# Fitting an antibody to a Ruminococcus abasic site processing protein

The surface this antibody covers, on an abasic site processing protein from Ruminococcus, is a patch of strands and adjoining loops where aromatic, aliphatic and charged side chains lie close together. The binder is an Fv, a pair of heavy and light variable domains. Every structure and outcome here is computed, and would need testing in the lab.

Target sequence: MTDSWYRRRCVIPASWYYEWGYPVYDDDSRSITEHRNTKKVKFAIQTEGSDITYIAGLYRYEEHDGMQVPMFSVLTREAAGTVKDIHDRMPVILDKDNILEWIRPNGDPSAIVEKALSNMVFERAVDYPRFPPETITA

Starting design: VH: QVQLVQSGAEVKKPGSSVKVSCKASGYTFTSYSIHWVRQAPGQGLEWIGYIDPGDGYIEYNQNFKDKATITADESTNTAYMELSSLRSEDTAFYFCARNDDDSSYWGQGTTVTVSS VL: DIQLTQSPSSLSASVGDRVTMSCKSSQSIIFIFDKKIYLAWYQQKPGKAPKLLIYWVSKLASGVPSRFSGSGSGTDFTLTISSLQPEDIATYYCHQSKILSTFGGGTKLEIK

The predicted pose of the binder on its target:
């Protein structure tokens, strides 16, 4: 996606996103058997201090049935900060102040990605009905 | 309009199994989870577990993990709960319910009676 | 693992009385991302499915009479009926849905 990296960057705003991970144990009363026998659970993850999480993406057009359809991909990175506790990958999360430079056609995407946020808060997800686009599963 | 219709009453012997169905209509089945709740005679409500038919995610009350098996069939908009190794203590009224924050949609309930 | 403790277990009152009942959670049930407390109240009459009265502590469900109200903060919650009616004979359950699902033990309300 070299051309999309330079020319077709996008931002996906979300209230939070979801990731699957093992429950985090914070005391020594839990056995290794309990951890190994638990299934992954769904976590909600959000930018610390923000009601909106801005996820970096790339898009391209693909032809389907003779029409050009925009398709996007979420940029991912090695998990950093607090997300490392639950999963090994995370989306590239943008500071609100970097969005315009990120989407600008002649911007510097590498400089913006280097400023990606890594301080996230997470909590076990509440079971929500499936509908709004502001909620993204990574 | 949202409707959950459960299968009829069951009388079973100890050691057998039973499968209760919950057919959903009036909404997009994969958009909401289906919960199962039991109520033994004269007792309170006890949550059993839920299934999210959208991604197949299932959670159980720890007390029911070895007793209940919850499934869903998208092609028929039906959730199922199977109880295994039935004992007299499993005699109860069993409800399915749609997971909603601001509204309440419950099945009519299914009596399961376990007796010799 | 969240426990909900309701009190009293049974309650007797006269028509027109103000009725209160309580529910205590063993831990916080706020979802920090939407800032909602996932505490609901259900009414159940004999032989019927439970009916939602209150969600998110204090929001009245559609079609529920305004004499019902909910309040509380932290881990302590209250259901109030401002003027008890004969049709309010039921068992009342608090319910949490923050971490899985838990019902309280119930408060059985009778009319004198």
């Amino acid at each position: 996606m070299t051309d999309s990296w330079y020319r077709r960057r996008c931002v996906i705003p979300a209230s939070w996103y979801y990731e699957w991970g093992y429950p985090v144990y914070d005391d020594d009363s839990r056995s290794i058997t309990e951890h190994r026998n638990t299934k992954k659970v769904k976590f909600a993850i959000q930018t610390e201090g923000s009601d909106i999480t801005y996820i970096a993406g790339l898009y391209r057009y693909e032809e389907h049935d003779g029409m050009q359809v925009p398709m996007f991909s979420v940029l991912t990175r090695e998990a950093a900060g607090t997300v490392k506790d639950i999963h090994d990958r995370m989306p590239v999360i943008l500071d609100k102040d970097n969005i315009l430079e990120w989407i600008r056609p002649n911007g510097d995407p590498s400089a913006i990605v280097e400023k990606a946020l890594s301080n996230m808060v997470f909590e076990r997800a509440v079971d929500y009905p499936r509908f709004p686009p502001e909620t993204i599963t990574a | 309009q949202v409707q959950l219709v459960q299968s009829g009453a069951e009388v079973k012997k100890p050691g057998s199994s039973v499968k209760v169905s919950c057919k959903a209509s009036g909404y997009t089945f994969t958009s909401y989870s289906i919960h199962w709740v039991r109520q033994a005679p004269g007792q309170g409500l006890e949550w059993i577990g839920y299934i999210d038919p959208g991604d197949g995610y299932i959670e159980y009350n720890q007390n029911f993990k070895d007793k209940a098996t919850i499934t869903a069939d998208e092609s028929t908009n039906t959730a199922y709960m199977e109880l295994s190794s039935l004992r007299s203590e499993d005699t109860a009224f069993y409800f399915c319910a749609r997971n909603d924050d601001d509204s309440s949609y419950w099945g009519q309930g299914t009596t399961v009676t376990v007796s010799s | 693992d969240i426990q909900l403790t309701q009190s009293p277990s049974s309650l007797s009152a006269s028509v027109g009385d103000r009725v209160t009942m309580s529910c205590k959670s063993s831990q916080s049930i706020i979802f920090i991302f939407d800032k909602k407390i996932y505490l609901a109240w259900y009414q159940q009459k004999p032989g019927k499915a439970p009916k939602l009265l209150i969600y998110w502590v204090s929001k009245l469900a559609s079609g529920v009479p305004s004499r019902f109200s909910g309040s509380g903060s932290g881990t302590d919650f209250t259901l109030t009926i401002s003027s008890l009616q004969p049709e309010d004979i039921a068992t009342y359950y608090c319910h949490q849905s923050k971490i899985l699902s838990t019902f309280g033990g119930g408060t059985k309300l009778e009319i004198k």

Binder residues are marked heavy or light, and the rest belong to the target. Numbering runs sequentially along each chain, without an antibody numbering scheme. Each variant is compared with the working design, the best so far, and its substitutions carry forward only if it ranks better.

## 1. What does heavy Ser33Asn do?

Heavy Ser33, in the binding loop CDR-H1, hydrogen bonds to Asp127. With asparagine, the variant ranks worse. The new residue cannot be placed reliably, though one possibility is that it is too large for the site.

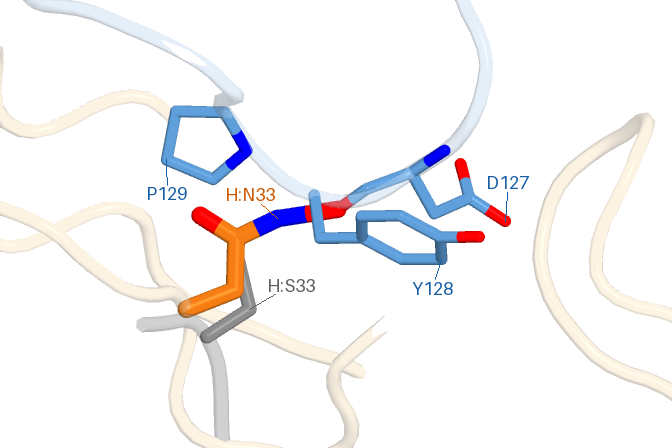
Heavy Ser33Asn near Asp127, Tyr128 and Pro129, with the old side chain gray, the new one orange and target residues blue. The close-ups each come from a single predicted structure, whose polar contacts are dashed; a bond that most other predictions lack is treated as absent in the text.

## 2. How does heavy Ser33Thr compare?

The same serine, bonded to Asp127, now becomes threonine. The modelled interaction gets weaker. Threonine finds no lasting contact, and light Asp34 and light Tyr38 lose their hydrogen bonds to Tyr128. Both replacements are larger than serine, which suggests that space is tight.

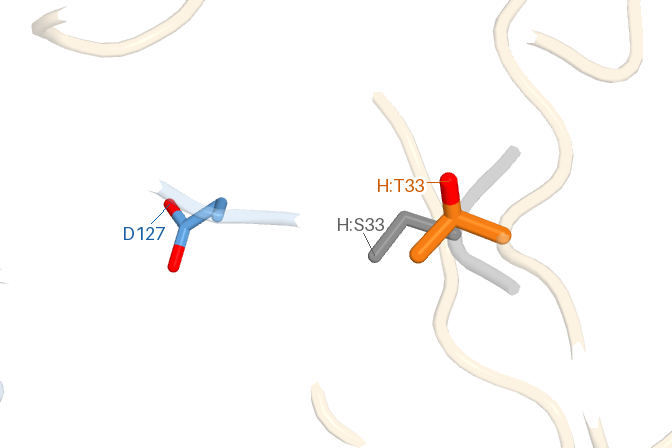
Heavy Ser33Thr beside Asp127.

## 3. What happens with light Ser97Pro?

Light Ser97, in CDR-L3, only grazes Val126. The variant is predicted to bind far more weakly. Its geometry is uncertain, but proline restricts the backbone and may distort the loop.

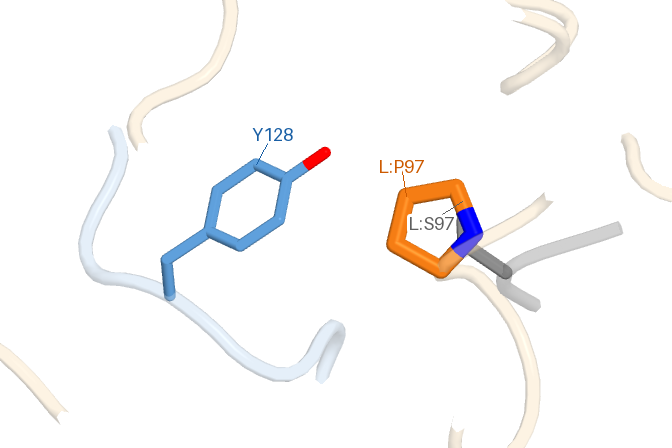
Light Ser97Pro, shown with Tyr128.

## 4. What comes of heavy Asp101Pro + light Tyr38Trp?

Heavy Asp101 in CDR-H3 has no consistent target contact, while light Tyr38 in CDR-L1 rests against Val126 and hydrogen bonds to Tyr128. The pair ranks better and enters the working design.

Proline lies against Tyr128 and Pro129, and tryptophan covers Val126 and Tyr128. Added nonpolar contact plausibly outweighs the lost hydrogen bond, though neither substitution can be credited alone.

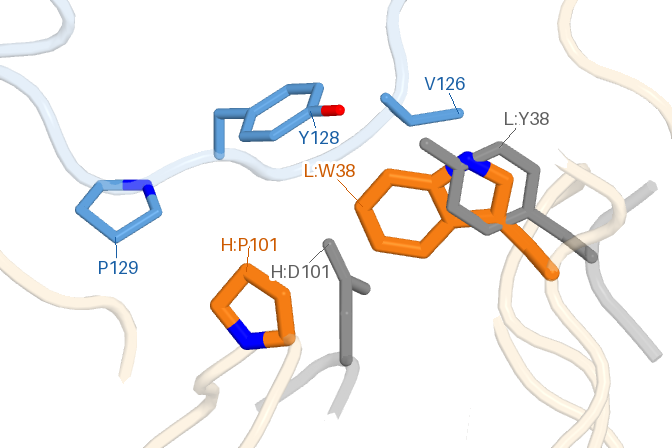
Heavy Asp101Pro + light Tyr38Trp around Val126, Tyr128 and Pro129.

## 5. How does light Phe33Tyr + light Ser97Gly fare?

Light Phe33 in CDR-L1 sits against Trp16, Ala44, Ile45, Gln46, Val121 and Phe122, and light Ser97 brushes Val126. The modelled interaction gets much weaker. Neither new residue has a dependable position. A hydroxyl in a largely nonpolar patch could be responsible, as could a loop loosened by glycine.

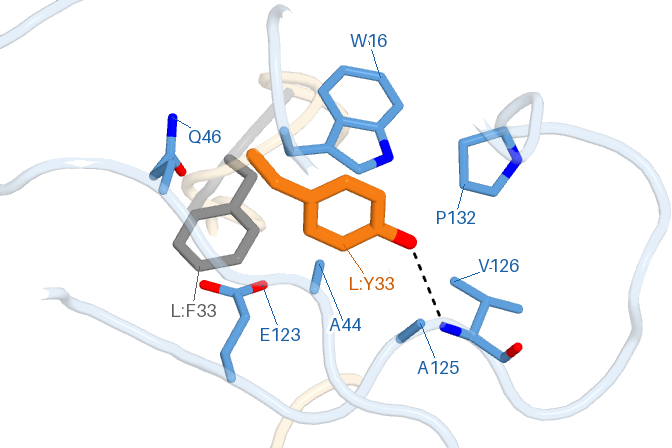
Light Phe33Tyr with nearby Trp16, Ala44, Gln46 and Glu123.

## 6. What about heavy Ser31Arg + heavy Tyr50Phe + light Phe33Tyr?

Heavy Ser31 in CDR-H1 bonds backbone to backbone with Arg130, heavy Tyr50 in CDR-H2 skims Asp127, and light Phe33 occupies the Trp16 patch. This variant ranks far worse.

Arginine keeps the backbone bond and reaches Phe131, and phenylalanine leans on Asp127. Tyrosine hydrogen bonds to the backbone of Val121 and Phe122 but leaves Ile45. These contacts do not readily explain the drop. Suspicion falls on light Phe33Tyr, shared with the previous variant, but it is not isolated.

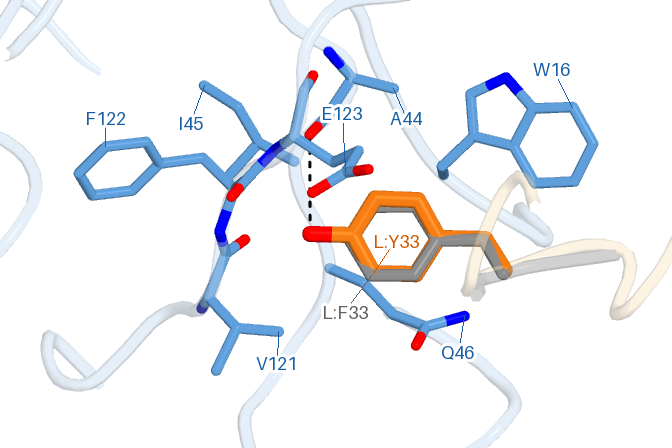
Light Phe33Tyr among Trp16, Ile45, Val121 and Phe122.

## 7. What is the effect of light Trp56Phe?

Light Trp56, in CDR-L2, makes glancing contact with Tyr128. Predicted binding is about the same, so tryptophan stays. Phenylalanine touches Tyr128 just as lightly, suggesting that ring size matters little here.

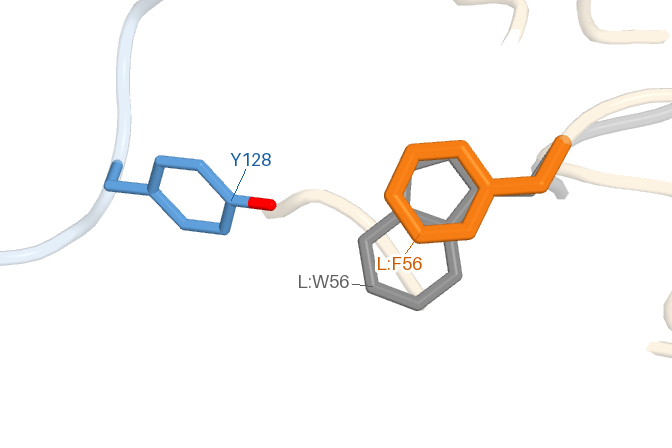
Light Trp56Phe next to Tyr128.

## 8. Where does heavy Asp55Ile + heavy Glu59Arg lead?

In CDR-H2, heavy Asp55 contacts Trp20 and forms a salt bridge with Arg130, while heavy Glu59 pairs with Arg124. Replacing both makes the modelled interaction far weaker.

Isoleucine retains only Trp20, and arginine bonds to the backbone of Lys40. Heavy Ser31 and heavy Asp52 also lose their links to Arg130, and heavy Ser33 its bond to Asp127. The target's arginines probably favor acidic partners, and this variant removes two while adding positive charge.

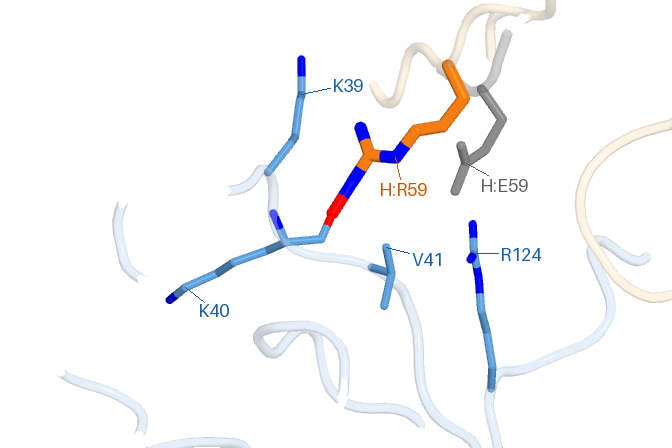
Heavy Glu59Arg with Lys39, Lys40, Val41 and Arg124.

## 9. What does light Phe31Leu change?

Light Phe31, in CDR-L1, nestles among Trp16, Ala44, Glu123 and Val126. With leucine, the design is predicted to bind much more weakly. The new contacts are uncertain, but a smaller, branched side chain may fail to span a surface that suits a flat ring.

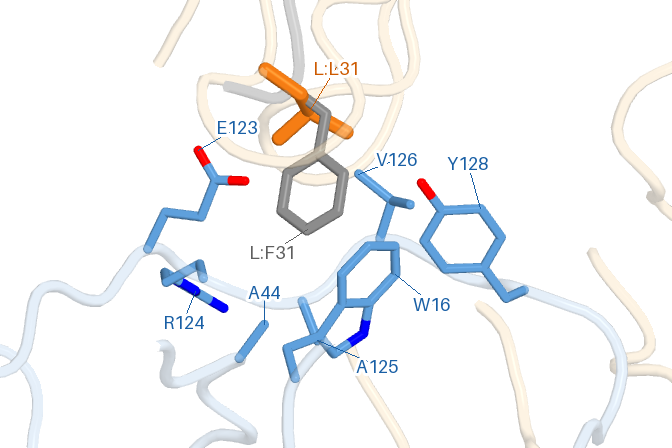
Light Phe31Leu amid Trp16, Ala44, Glu123 and Val126.

## 10. How does heavy Tyr50Leu + light Asp34Ser turn out?

Heavy Tyr50 scarcely meets Asp127, whereas light Asp34 in CDR-L1 touches Trp16 and hydrogen bonds to Tyr128. The combination ranks far worse. Neither replacement can be located with confidence. Serine may be too short to reach Tyr128, or the heavy chain may need the ring for support.

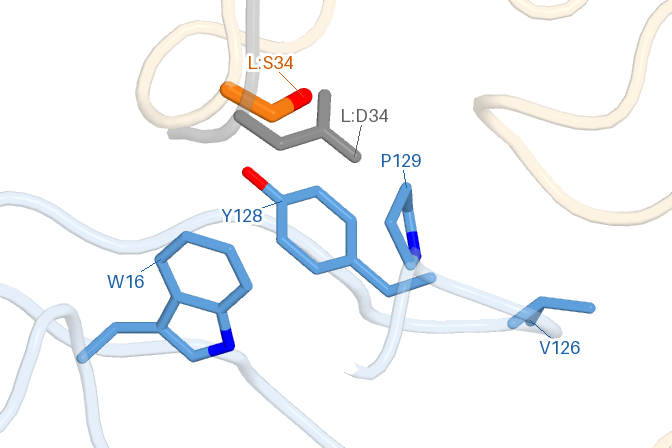
Light Asp34Ser near Trp16, Val126, Tyr128 and Pro129.

## 11. What follows from heavy Tyr32Glu + heavy Asp55Leu?

Heavy Tyr32 in CDR-H1 rests on Pro129, and heavy Asp55 contacts Trp20 and pairs with Arg130. Much weaker binding is predicted.

Glutamate hardly reaches Pro129, and leucine touches Arg130 without a salt bridge. Heavy Ser31 loses its backbone bond to Arg130, and heavy Tyr57 leaves Val41. Losing either the ring or the charge pair could loosen the hold on this target loop.

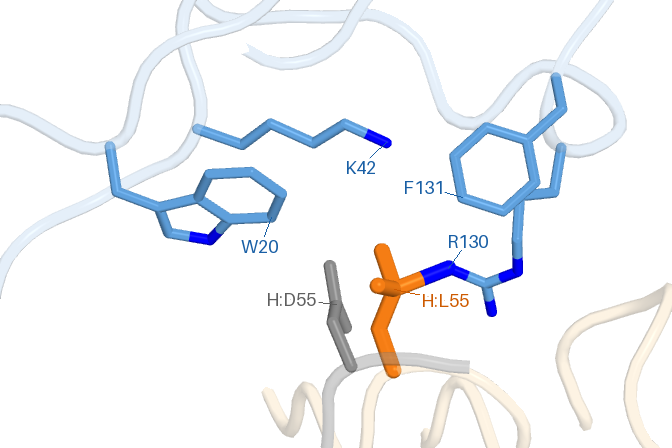
Heavy Asp55Leu with Trp20, Lys42, Arg130 and Phe131.

## 12. What does heavy Tyr50Phe do alone?

Heavy Tyr50 has only marginal contact with Asp127. Without its hydroxyl the design ranks about the same, and tyrosine is retained. Phenylalanine makes no persistent target contact. The hydroxyl seems dispensable, which points to the other substitutions as the trouble in variant 6.

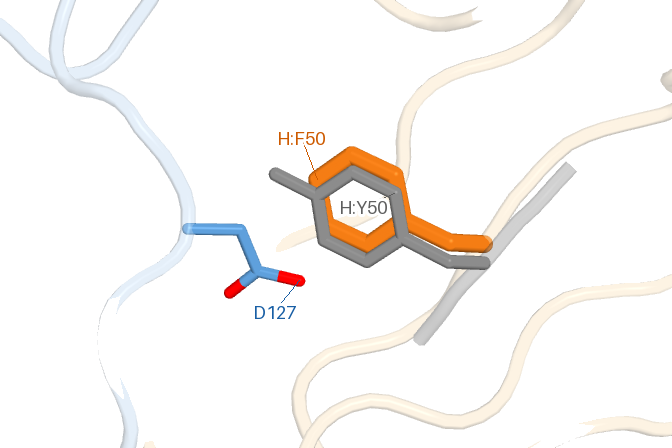
Heavy Tyr50Phe beside Asp127.

## 13. How does the design respond to heavy Ile58Val?

Heavy Ile58, in CDR-H2, hydrogen bonds to Lys39 through its backbone. The modelled interaction is essentially unchanged, so isoleucine remains. Valine keeps that bond, probably because it depends little on the side chain. Light Lys98 gains a bond to the backbone of Arg124, without evident benefit.

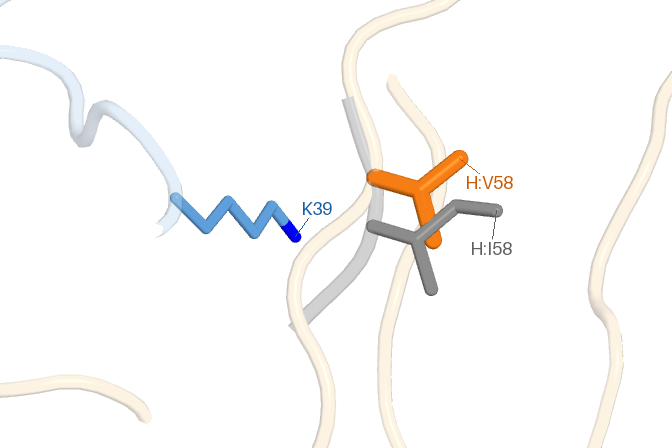
Heavy Ile58Val alongside Lys39.

## 14. What results from heavy Pro101Asp + light Ile32Leu + light Trp38Tyr?

Heavy Pro101 contacts Tyr128 and Pro129, and light Trp38 covers Val126 and Tyr128. Light Ile32, in CDR-L1, touches Glu123 and bonds to it through its own backbone. The variant, which reverses variant 4 and adds a leucine, ranks worse.

Leucine preserves isoleucine's contacts, and tyrosine regains its bond to Tyr128. Aspartate, however, only brushes Tyr128 and Pro129, and light Lys35 loses a salt bridge with Asp51. Lost proline packing is a plausible cause, though unproven.

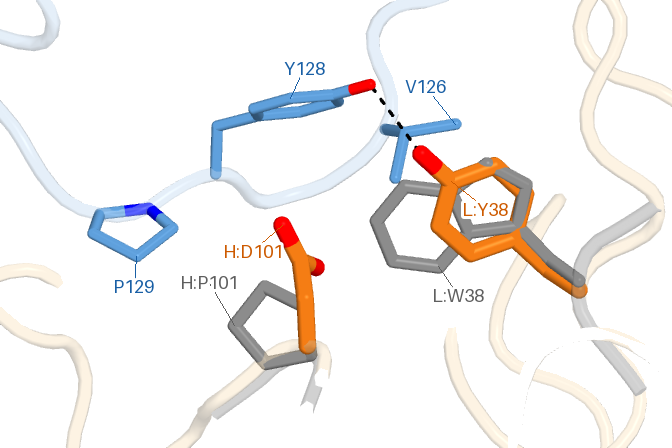
Heavy Pro101Asp + light Trp38Tyr around Val126, Tyr128 and Pro129.

## 15. What happens with light Phe33Leu?

Light Phe33 spreads from Trp16, Ala44, Ile45 and Gln46 across to Val121 and Phe122. The leucine variant is predicted to bind more tightly and becomes the working design.

Leucine gives up Val121 and Phe122 but keeps the rest, and light Phe31 gains contact with Ala125. A compact nonpolar residue may let the loop settle more closely, which would also fit the poor showing of both variants with tyrosine here.

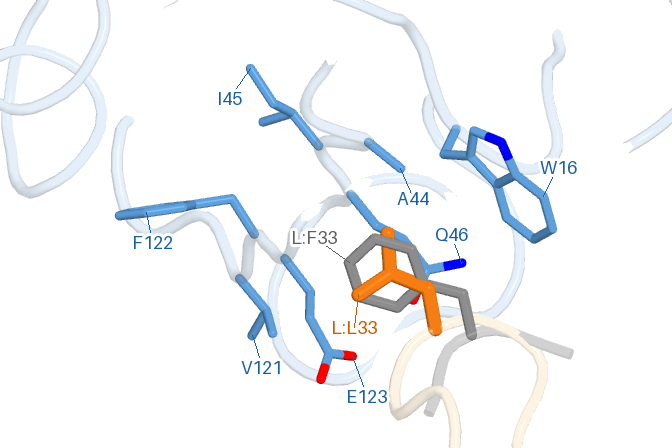
Light Phe33Leu among Trp16, Ala44, Ile45, Gln46, Val121 and Phe122.

## 16. How does heavy Asp100Ser fare?

Heavy Asp100, in CDR-H3, has no stable partner on the target. The ranking hardly moves, and aspartate stays. Serine picks up Pro129, but heavy Pro101 lets go of it and light Phe31 leaves Ala125, so gains and losses may cancel.

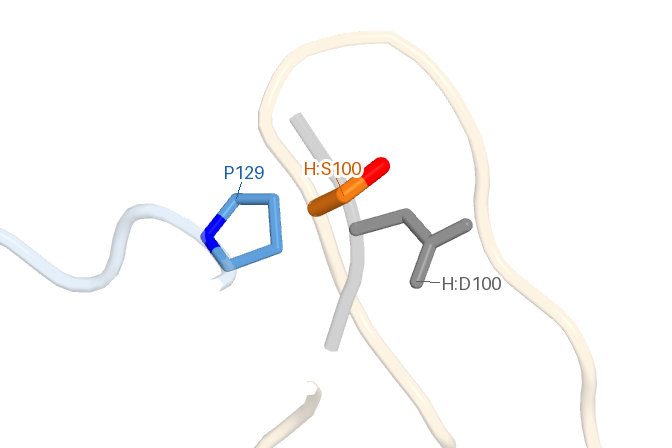
Heavy Asp100Ser next to Pro129.

## 17. What comes of light Phe31Trp + light Ile32Arg + light Ile99Leu?

Light Phe31 contacts Trp16, Ala44, Glu123, Ala125 and Val126. Light Ile32 touches and bonds to Glu123, and light Ile99 in CDR-L3 has no regular contact. The modelled interaction gets stronger, and all three substitutions carry forward.

Tryptophan keeps those contacts except Ala125 and hydrogen bonds to the backbone of Arg124. Arginine adds a salt bridge with Glu123, contact with Val121 and a bond to the backbone of Phe122, while leucine reaches Arg124. Together these gains probably outweigh heavy Ser33 losing its bond to Asp127, although their separate shares are unknown.

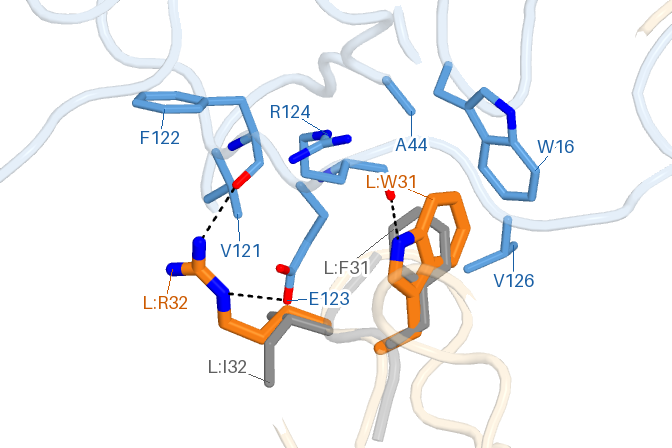
Light Phe31Trp + light Ile32Arg with Trp16, Val121, Phe122, Glu123 and Arg124.

## What does this target want from a binder?

Variant 17 is the best design overall and ranks far better than the start. It carries heavy Asp101Pro + light Phe31Trp + light Ile32Arg + light Phe33Leu + light Tyr38Trp + light Ile99Leu.

Final design: VH: QVQLVQSGAEVKKPGSSVKVSCKASGYTFTSYSIHWVRQAPGQGLEWIGYIDPGDGYIEYNQNFKDKATITADESTNTAYMELSSLRSEDTAFYFCARNDPDSSYWGQGTTVTVSS VL: DIQLTQSPSSLSASVGDRVTMSCKSSQSIIWRLDKKIWLAWYQQKPGKAPKLLIYWVSKLASGVPSRFSGSGSGTDFTLTISSLQPEDIATYYCHQSKLLSTFGGGTKLEIK

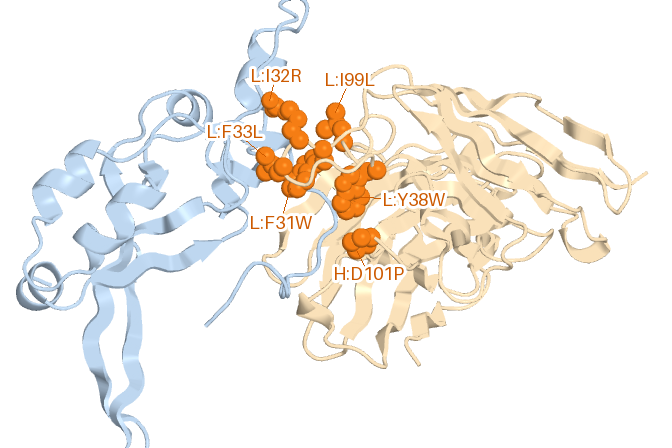
The whole final complex, with the target pale blue, the binder pale orange and side chains that differ from the start as orange spheres.

The predictions favor a CDR-L1 shaped to the patch around Trp16 and Ala44, with an aromatic ring at light 31 and a compact nonpolar side chain at light 33. The same phenylalanine-to-leucine change hurts at the first position and helps at the second. Light Trp38 and heavy Pro101 are favored as a pair around Tyr128. Light Arg32, facing Glu123, and light Leu99 are favored in combination with light Trp31.

On the heavy chain, the predictions favor acids facing the target's positive charges: heavy Asp52 and heavy Asp55 at Lys42 and Arg130, and heavy Glu59 at Arg124. Heavy Tyr32 and light Asp34 also look worth keeping, though, as with those acids, the evidence comes from contacts and combined substitutions.

The modest changes tried alone at heavy 50, heavy 58, heavy 100 and light 56 make little difference. The predictions argue against enlarging heavy Ser33, putting proline at light 97, removing the ring at light 31 and, less certainly, placing tyrosine at light 33 or stripping the acids from CDR-H2.